Designing a minibinder against the urease accessory protein UreF

The surface the binder covers belongs to UreF, a urease accessory protein, here from Coriobacteriia; such proteins help load nickel into urease. It is a mixed surface, in which greasy patches lie beside charged side chains and exposed loop backbone. Every structure here is a model and every verdict on binding comes from a computed interface score, so nothing has been measured.

The target sequence is: MSIATAPFVMAPETELLLQQICDSVFPIGAYSHSYGLETYIQLDRVRDVGTAWEYLASTLRYPLTYTELLGMRLSYEHAAAGLGEDGLSQGAVAELAELEAHLSALKVPAETRTASEKLAARFIRTTEGLGVLGEREAAAYRAYAAARPSHAVNAAYGVFGALAGMDLEHLLHRYLYAQVSALVVTCVKSVPLSQTAGQELIIRSVPLQVAAVEHALTAGEELLGLSMPGFDVRCIEHESLYSRLYMS
The starting minibinder, 94 residues long, is: NNKKKRYALKALKIALFIKEMIKQDPEKADEMMDDIIEGLEIYKKYVKKHPEIYKILKDLIKALEKNLGNLEKLIEEAEKTAEKFKKLLKKLEQ

In silico complex, binder last:
Amino acid sequence: MSIATAPFVMAPETELLLQQICDSVFPIGAYSHSYGLETYIQLDRVRDVGTAWEYLASTLRYPLTYTELLGMRLSYEHAAAGLGEDGLSQGAVAELAELEAHLSALKVPAETRTASEKLAARFIRTTEGLGVLGEREAAAYRAYAAARPSHAVNAAYGVFGALAGMDLEHLLHRYLYAQVSALVVTCVKSVPLSQTAGQELIIRSVPLQVAAVEHALTAGEELLGLSMPGFDVRCIEHESLYSRLYMS
Amino acid sequence: NNKKKRYALKALKIALFIKEMIKQDPEKADEMMDDIIEGLEIYKKYVKKHPEIYKILKDLIKALEKNLGNLEKLIEEAEKTAEKFKKLLKKLEQ
Repeated sequence: MSIATAPFVMAPETELLLQQICDSVFPIGAYSHSYGLETYIQLDRVRDVGTAWEYLASTLRYPLTYTELLGMRLSYEHAAAGLGEDGLSQGAVAELAELEAHLSALKVPAETRTASEKLAARFIRTTEGLGVLGEREAAAYRAYAAARPSHAVNAAYGVFGALAGMDLEHLLHRYLYAQVSALVVTCVKSVPLSQTAGQELIIRSVPLQVAAVEHALTAGEELLGLSMPGFDVRCIEHESLYSRLYMS
Repeated sequence: NNKKKRYALKALKIALFIKEMIKQDPEKADEMMDDIIEGLEIYKKYVKKHPEIYKILKDLIKALEKNLGNLEKLIEEAEKTAEKFKKLLKKLEQ
């Protein structure tokens, strides 16, 4: 018996589309959630490469794995299972709506919910405008978009990826890398860190990224939204800070 | 009533997090338990208006403090807490 790497089975066009939707220049606005990073920097809790690493590793192990990736996997699976000749089954529409209601409930800070909703709305609008889905897949996407007044950005990526025929594991890896890269860019600019330190953080994180995808692929649904208590507090404090700045 | 549901759901996920962290990496769990208790104390303050949630969290914090270093007991207390929040959420959905 040998351990072999399975070849990627995605067409080059699909691989390039996946790269496009995960690129930092894709026009949906701020891509990553704050996860408290800006607050951690302002409080000098993320102040050098070592503390940036601690933040990144914790974020990878839990919120990126069990909220972002697991939510994306579940939305992908519902869309894939529900795709039929006439678009998306009513059962899948209902399953996706319940999932997104759950994802919304998990985002206790209002600013976090609103940010995800705004990103999702822009993502859906932009990807519809690309015109890359087949007729039945485009009908499925429209049914998904119409089923709720708002969506979660990670769920929208999962639905689109399924309908575009992307491989789930490849989608999770590319989305995760984009999230990690965005957090590192924030650290480079705001801590600050050198560009070289930023690249060192990304490569150092690769084993944790691999583990995060493996965990997200196998986790039970009840683990959706696993959360460190300190992480949620920082998100709540960020909301209060922004409200004061904007309302004053 | 959406705010109470959000707080209860998040508290459930914190309890499940404690259980999963200990299962996945017991050594890391030992190192982090004081930080987890600190975060729970702060979160408990945000839910003061919701006495059912507040009491469950208060009891969890006491149980975690009492059982520091005993991972089996910490898992047991986290699971009890998760079950209490599952029941609360079921009532809130009616």

On the target, the covered surface combines helix residues around Tyr62, Leu106 and Val108 with a loop from Leu224 to Met228 and a stretch from Pro229 to Glu237. The binder meets it mainly with helices 1 and 2, while Lys86 on helix 4 pairs with the target's Glu222. Each step below changes the parent, meaning the best design so far, and a step replaces the parent only if it is predicted to bind better.

1. Problem: Lysine 10 and isoleucine 14 both sit on helix 1, facing the target. What happens if the step makes two substitutions, lysine 10 to histidine and isoleucine 14 to leucine?
Solution: The new design is a poorer predicted binder, so the parent stays. Lys10 pairs by charge with the target's Asp232, hydrogen-bonds to the backbone of Leu106 and lies against Val108 and Ser227. His10 keeps Val108 and a hydrogen bond to Asp232 but loses the rest. Leu14 still rests on Pro229 but leaves Ser227. A likely reason is that histidine, shorter and mostly neutral, answers the acidic Asp232 less well than lysine, though the two substitutions are not separated.

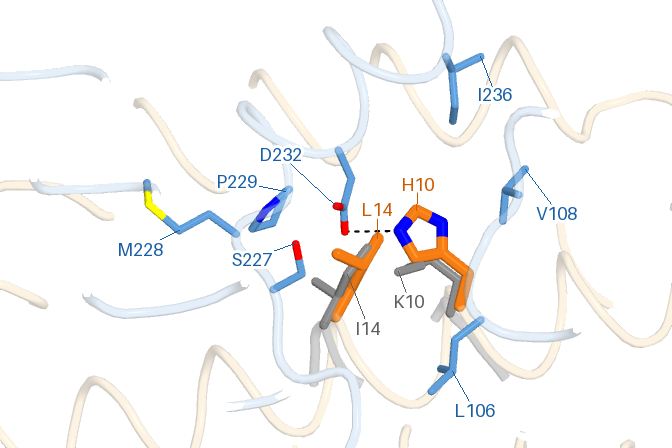
Lysine 10 to histidine and isoleucine 14 to leucine, with the old side chains in gray, the new ones in orange and target residues including Val108, Pro229 and Asp232 in blue. The close-ups each come from a single predicted structure, whose polar contacts are dashed; the description keeps to bonds found in a majority of the models.

2. Problem: Tyrosine 7 lies on helix 1, aspartate 25 in a loop and aspartate 35 on helix 2. What do tyrosine 7 to phenylalanine, aspartate 25 to glutamate and aspartate 35 to glutamate do together?
Solution: The trio outperforms the parent in silico and becomes the new parent. Phe7 keeps Tyr7's contact with the target's Val108. Asp25 only grazes Arg61, whereas Glu25 forms a salt bridge with it and a hydrogen bond to Tyr62. Asp35 has no lasting partner on the target, and Glu35 pairs with Arg45. The gain plausibly comes from the longer acids reaching basic residues, but the step cannot say which substitution matters.

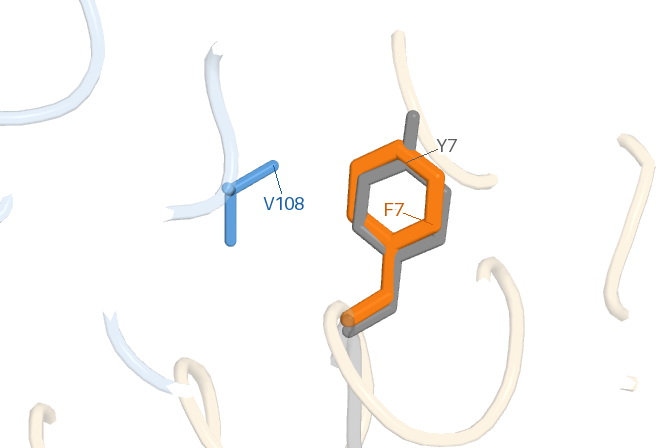
Tyrosine 7 to phenylalanine, shown beside the target's Val108.

3. Problem: Leucine 9 and lysine 13 are both on helix 1. What follows from leucine 9 to serine with lysine 13 to leucine?
Solution: This pair is predicted to be very harmful, and the parent stays. Leu9 nestles among the target's His102, Ala105 and Leu106, and Ser9 holds none of them. Lys13 hydrogen-bonds to the backbone of Glu222 and Leu224 and covers Leu106 and the loop; Leu13 keeps only Leu226. The probable fault is a polarity swap, with a small polar residue on a greasy patch and a greasy one facing polar backbone.

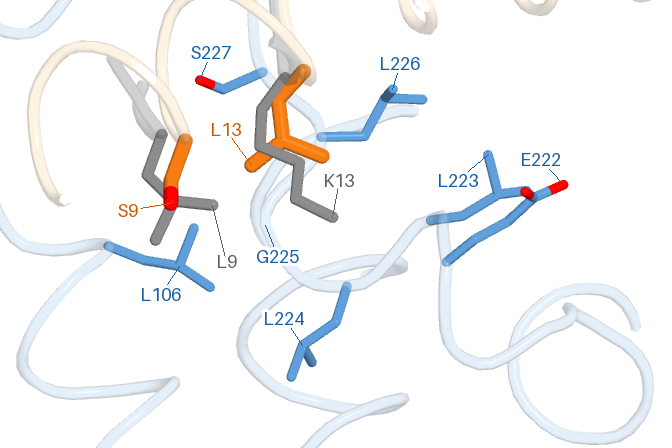
Leucine 9 to serine and lysine 13 to leucine, near the target's Leu106, Glu222, Leu224 and Leu226.

4. Problem: Phenylalanine 17 is on helix 1, glutamate 35 on helix 2 and lysine 86 on helix 4. What is the effect of phenylalanine 17 to glycine, glutamate 35 to aspartate and lysine 86 to glutamate?
Solution: The triple underperforms the parent by a wide margin in silico and is dropped. Phe17 lies against the target's Tyr62, Ser227, Met228 and Pro229, while Gly17 merely brushes the loop. Asp35 loses the salt bridge to Arg45, and Glu86 loses the one to Glu222. Missing aromatic bulk and an acid placed near an acid both look costly, but their shares are unknown.

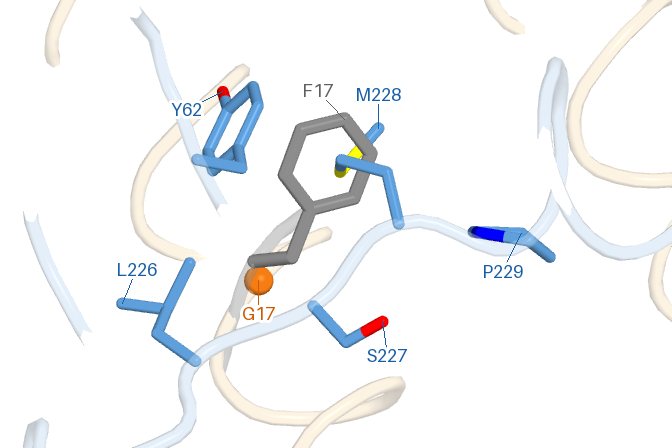
Phenylalanine 17 to glycine, among the target's Tyr62, Leu226, Ser227, Met228 and Pro229.

5. Problem: Position 10 returns, with a partner on helix 2. What do lysine 10 to aspartate and glutamate 35 to glutamine do?
Solution: They are predicted to impair binding severely, and the parent stays. Asp10 keeps none of Lys10's contacts, and Gln35 gives up the salt bridge to the target's Arg45. The whole pose also shifts, so other contacts change, including Phe7's hold on Val108. The simplest inference is repulsion, since an acid at position 10 would face the acidic Asp232.

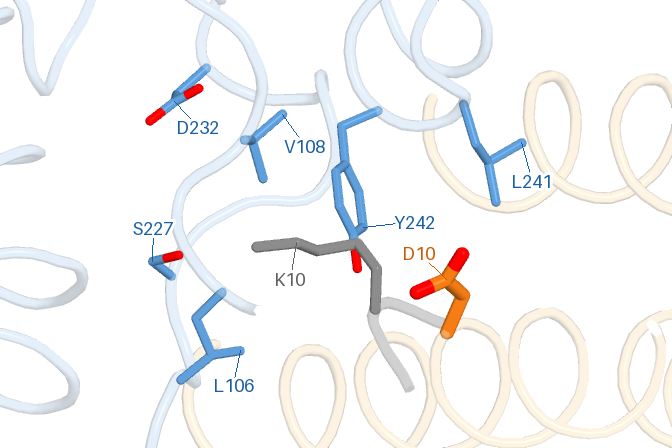
Lysine 10 to aspartate, near the target's Leu106, Val108, Ser227 and Asp232.

6. Problem: What if the substitutions are lysine 10 to serine and glutamine 24 to serine on helix 1, with tyrosine 46 to isoleucine on helix 2?
Solution: The result is a far poorer predicted binder, and the parent stays. Ser10 keeps a hydrogen bond to the target's Asp232 but loses the salt bridge, Leu106, Val108 and Ser227. Ser24 gives up the hydrogen bond to Tyr66 and the contact with His215, while Ile46 still covers Ile236. Serine is probably too short, and lacks the charge, to stand in for lysine at position 10.

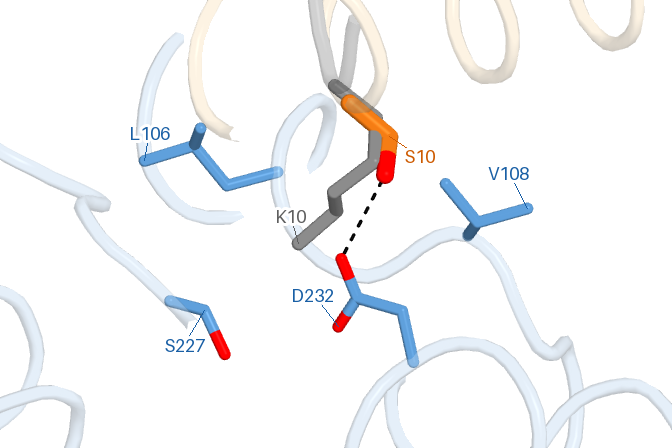
Lysine 10 to serine, near the target's Leu106, Val108, Ser227 and Asp232.

7. Problem: What happens with lysine 10 to arginine, isoleucine 14 to alanine and tyrosine 46 to phenylalanine?
Solution: The three together are predicted to be harmless, landing about level with the parent, which stays. Arg10 still lies against the target's Val108 and Asp232, and it hydrogen-bonds to Ser227 and the backbone of Gly225. Ala14 keeps Pro229 but not Ser227, and Phe46 loses Ile236. Glu35 trades Arg45 for a salt bridge with Arg234. Arginine's retained positive charge may be what makes it tolerable beside Asp232.

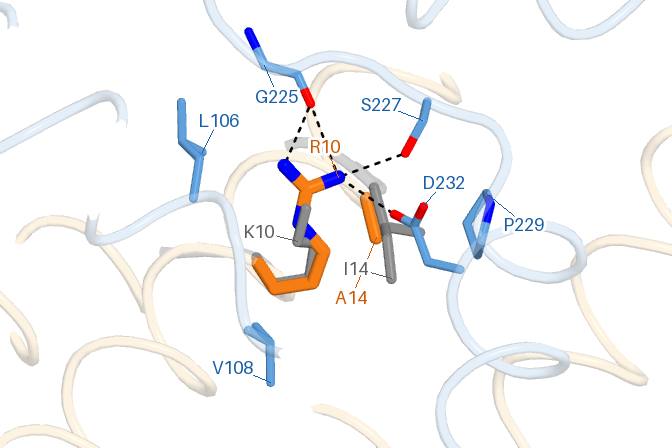
Lysine 10 to arginine and isoleucine 14 to alanine, near the target's Val108, Gly225, Ser227, Pro229 and Asp232.

8. Problem: Further along helix 1, what do glutamate 20 to alanine and methionine 21 to leucine do?
Solution: They are predicted to be strongly harmful, and the parent stays. Glu20 rests on the target's Leu226, which Ala20 no longer reaches. Met21 sits on Tyr62, and Leu21 only skims it. Lys10 also loses its hydrogen bond to the backbone of Leu106 and its contacts with Ser227 and Asp232. Alanine's smaller size probably accounts for the loss at Leu226, but not clearly for the whole drop.

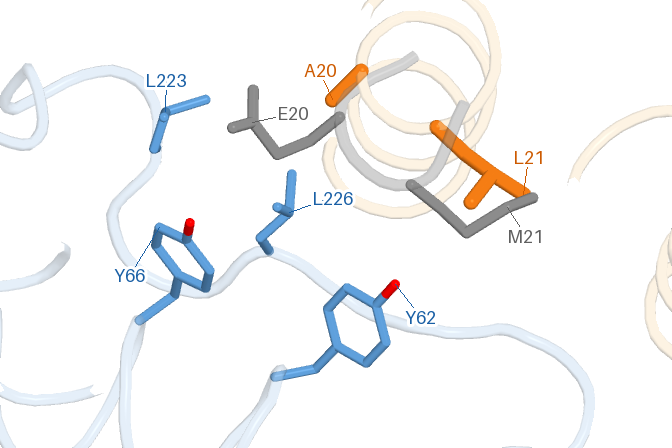
Glutamate 20 to alanine and methionine 21 to leucine, near the target's Tyr62, Tyr66 and Leu226.

9. Problem: What if the aromatic at position 17 grows, by phenylalanine 17 to tryptophan, while the loop changes by glutamate 25 to leucine?
Solution: The pair underperforms badly in silico, and the parent stays. Trp17 keeps all of Phe17's partners on the target and adds Leu226, so its own contacts do not explain the result. Leu25 loses the salt bridge to Arg61 and the hydrogen bond to Tyr62. Losing a negative charge beside Arg61 is one plausible contributor.

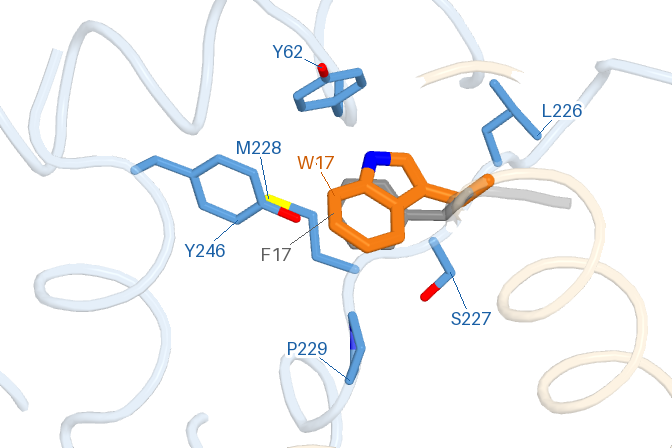
Phenylalanine 17 to tryptophan, among the target's Tyr62, Leu226, Met228 and Pro229.

10. Problem: Glutamate 20 to alanine comes round again, now with leucine 40 to glutamine on helix 2. What is the outcome?
Solution: This is another much poorer predicted binder, and the parent stays. Ala20 has only a glancing contact with the target's Leu226, and position 40 grazes Pro229 before and after. Lys13 also loses Leu226 and a backbone-to-backbone hydrogen bond with Ser227, and Lys10 loses Ser227. Alanine's shorter side chain fits the weaker cover on Leu226, yet these changes look small for so large a drop.

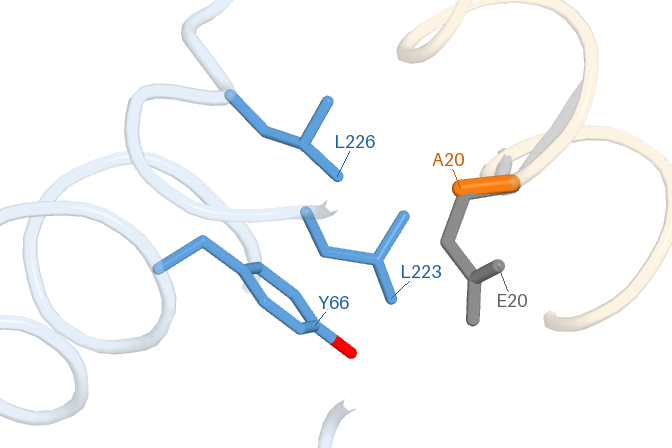
Glutamate 20 to alanine, near the target's Tyr66, Leu223 and Leu226.

11. Problem: Arginine 6 opens the contact face of helix 1. What do arginine 6 to glutamine and leucine 40 to histidine do?
Solution: Together they are predicted to impair binding greatly, and the parent stays. Arg6 covers the target's Ala105 and Val108 despite lying near the like-charged Arg113, while Gln6 keeps only Ala105. His40 gains Pro229, and the binder's Lys19 gains a salt bridge with Glu222. Glutamine's shorter reach may matter, but the contacts do not account for the size of the loss.

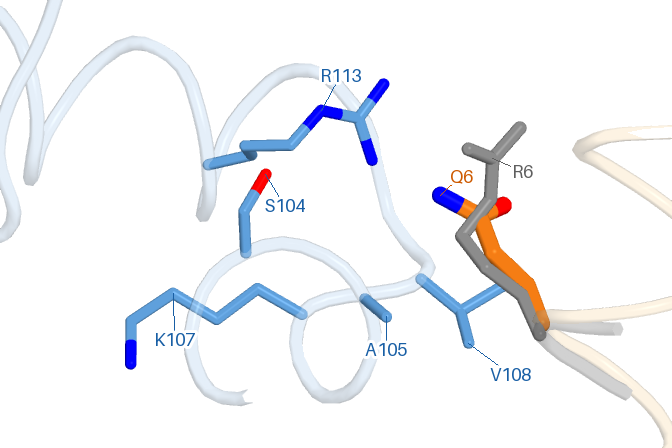
Arginine 6 to glutamine, near the target's Ala105, Val108 and Arg113.

12. Problem: What follows from leucine 16 to aspartate on helix 1 and isoleucine 36 to tyrosine on helix 2?
Solution: The design is a poorer predicted binder, and the parent stays. Leu16 lightly touches the target's Glu222 and Leu226, and Asp16 touches only Leu226. Tyr36 keeps Pro229 and adds Met228, so its contacts offer no sign of harm. A charge in place of a greasy side chain at position 16 is the likelier problem, though this is not isolated.

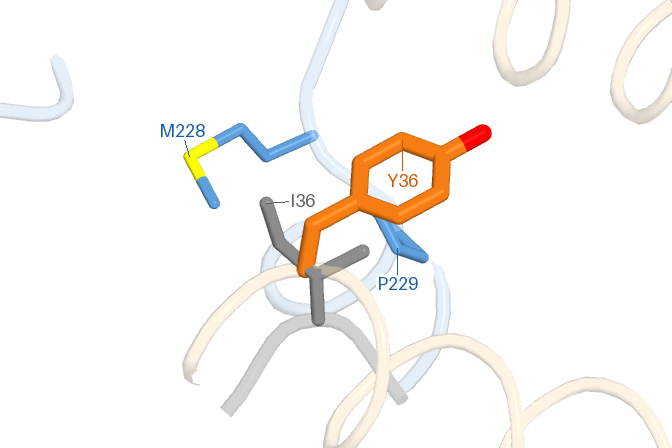
Isoleucine 36 to tyrosine, beside the target's Met228 and Pro229.

13. Problem: What do lysine 13 to arginine, glutamate 25 to arginine and glutamate 35 to aspartate do?
Solution: They are predicted to be very harmful, and the parent stays. Arg13 keeps a hydrogen bond to the backbone of the target's Leu224 and gains one to His102, but loses the one to the backbone of Glu222 along with Leu106 and Leu226. Asp35 loses its salt bridge to Arg45. Arg25 now sits by Arg61, where like charges should repel, a plausible part of the cost.

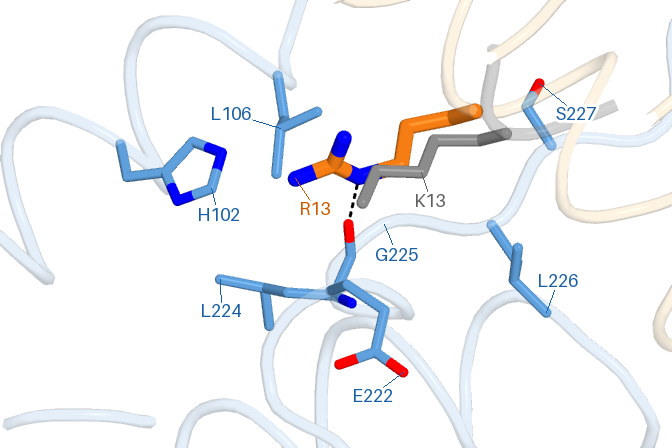
Lysine 13 to arginine, near the target's His102, Glu222, Leu224 and Leu226.

14. Problem: On helix 2, what do glycine 39 to aspartate and tyrosine 43 to phenylalanine do?
Solution: The pair is predicted to improve binding, and it becomes the new parent. Gly39 only brushes the target's Pro229 and Val233, whereas Asp39 settles on Pro229 and Gly230 and forms a salt bridge with Arg234. Phe43 keeps Tyr43's place on Ile236. The new pairing of opposite charges is the likeliest source of the gain. Lys10 loses Ser227, and Lys13 loses Leu226 and its backbone bond to Ser227, as in steps 10 to 12, so those losses alone need not spoil a design.

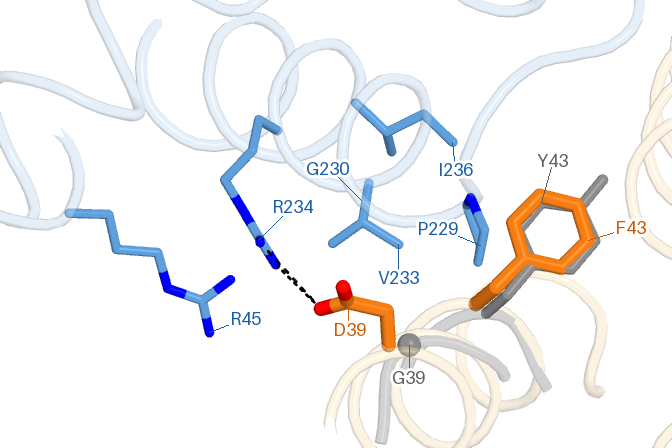
Glycine 39 to aspartate and tyrosine 43 to phenylalanine, near the target's Pro229, Gly230, Arg234 and Ile236.

15. Problem: Three substitutions fall on helix 1: lysine 10 to histidine, leucine 16 to lysine and phenylalanine 17 to tyrosine. What is their joint effect?
Solution: The design underperforms the parent heavily in silico, and the parent stays. His10 again keeps the target's Val108 and a hydrogen bond to Asp232 without the salt bridge. Lys16 gains a hydrogen bond to the backbone of Glu222, while Lys13 loses its own there. Tyr17 retains every partner of Phe17. The weaker charge at position 10 is a reasonable suspect, but the three are not separated.

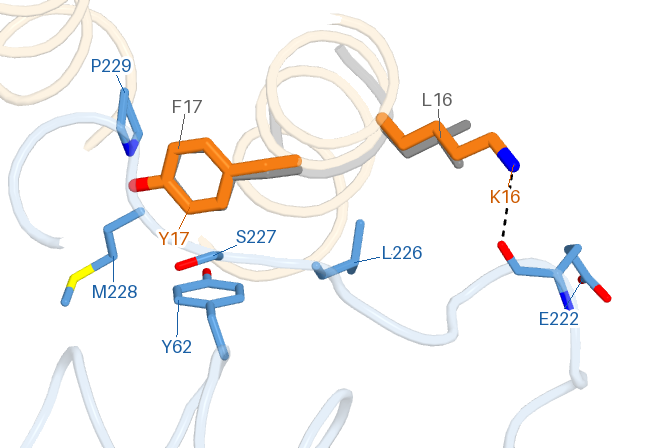
Leucine 16 to lysine and phenylalanine 17 to tyrosine, near the target's Tyr62, Glu222, Met228 and Pro229.

16. Problem: What happens with methionine 21 to glutamine and glutamate 25 to aspartate?
Solution: The pair is expected to be harmless, about level with the parent, which stays. Gln21 remains on the target's Tyr62 and adds a hydrogen bond to it. Asp25 loses both Arg61 and Tyr62. The new polar contact may offset that loss, so Glu25's contacts look useful rather than proven essential.

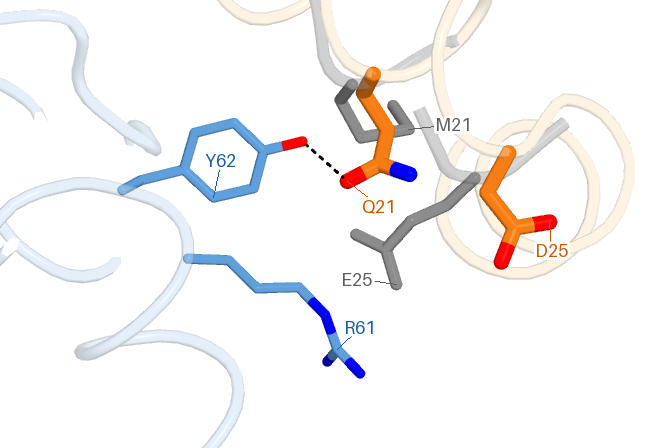
Methionine 21 to glutamine and glutamate 25 to aspartate, near the target's Arg61 and Tyr62.

The best design is therefore the parent from step 14, a better predicted binder than the start. It carries phenylalanine at 7 and 43, glutamate at 25 and 35, and aspartate at 39: NNKKKRFALKALKIALFIKEMIKQEPEKADEMMDEIIEDLEIFKKYVKKHPEIYKILKDLIKALEKNLGNLEKLIEEAEKTAEKFKKLLKKLEQ

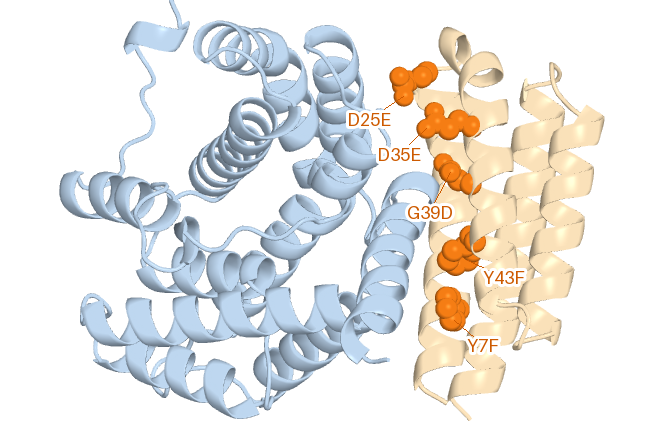
The whole final complex, with the target in pale blue, the binder in pale orange and the side chains that differ from the start as orange spheres.

What does this target want from a binder? No substitution was tested alone, so each lesson is a leaning of the predictions. They favor a long, positively charged side chain at position 10, facing the target's Asp232: arginine is tolerated in its one trial, while histidine, serine and aspartate appear only in losing designs. At position 13 they favor keeping lysine, which reaches the backbone of Glu222 and Leu224; leucine and even arginine come with large losses.

The greasy patches call for matching side chains. Leucine suits position 9, against His102, Ala105 and Leu106, and phenylalanine suits position 17, over Tyr62 and the Ser227 to Pro229 stretch. Glycine, tryptophan and tyrosine at 17 all sit in losing designs, although the last two keep its contacts. Position 14 seems more forgiving, as does 21, where glutamine is tolerated. Glutamate 20 is best kept, since alanine loses badly in both of its trials.

The target's basic residues favor acids opposite them: aspartate 39 by Arg234, glutamate 35 by Arg45 and, less certainly, an acid at 25 by Arg61. Lysine 86 suits the acidic Glu222. What the predictions advise against is placing like charges together, as with aspartate at 10, or putting a charge at position 16, where leucine does better.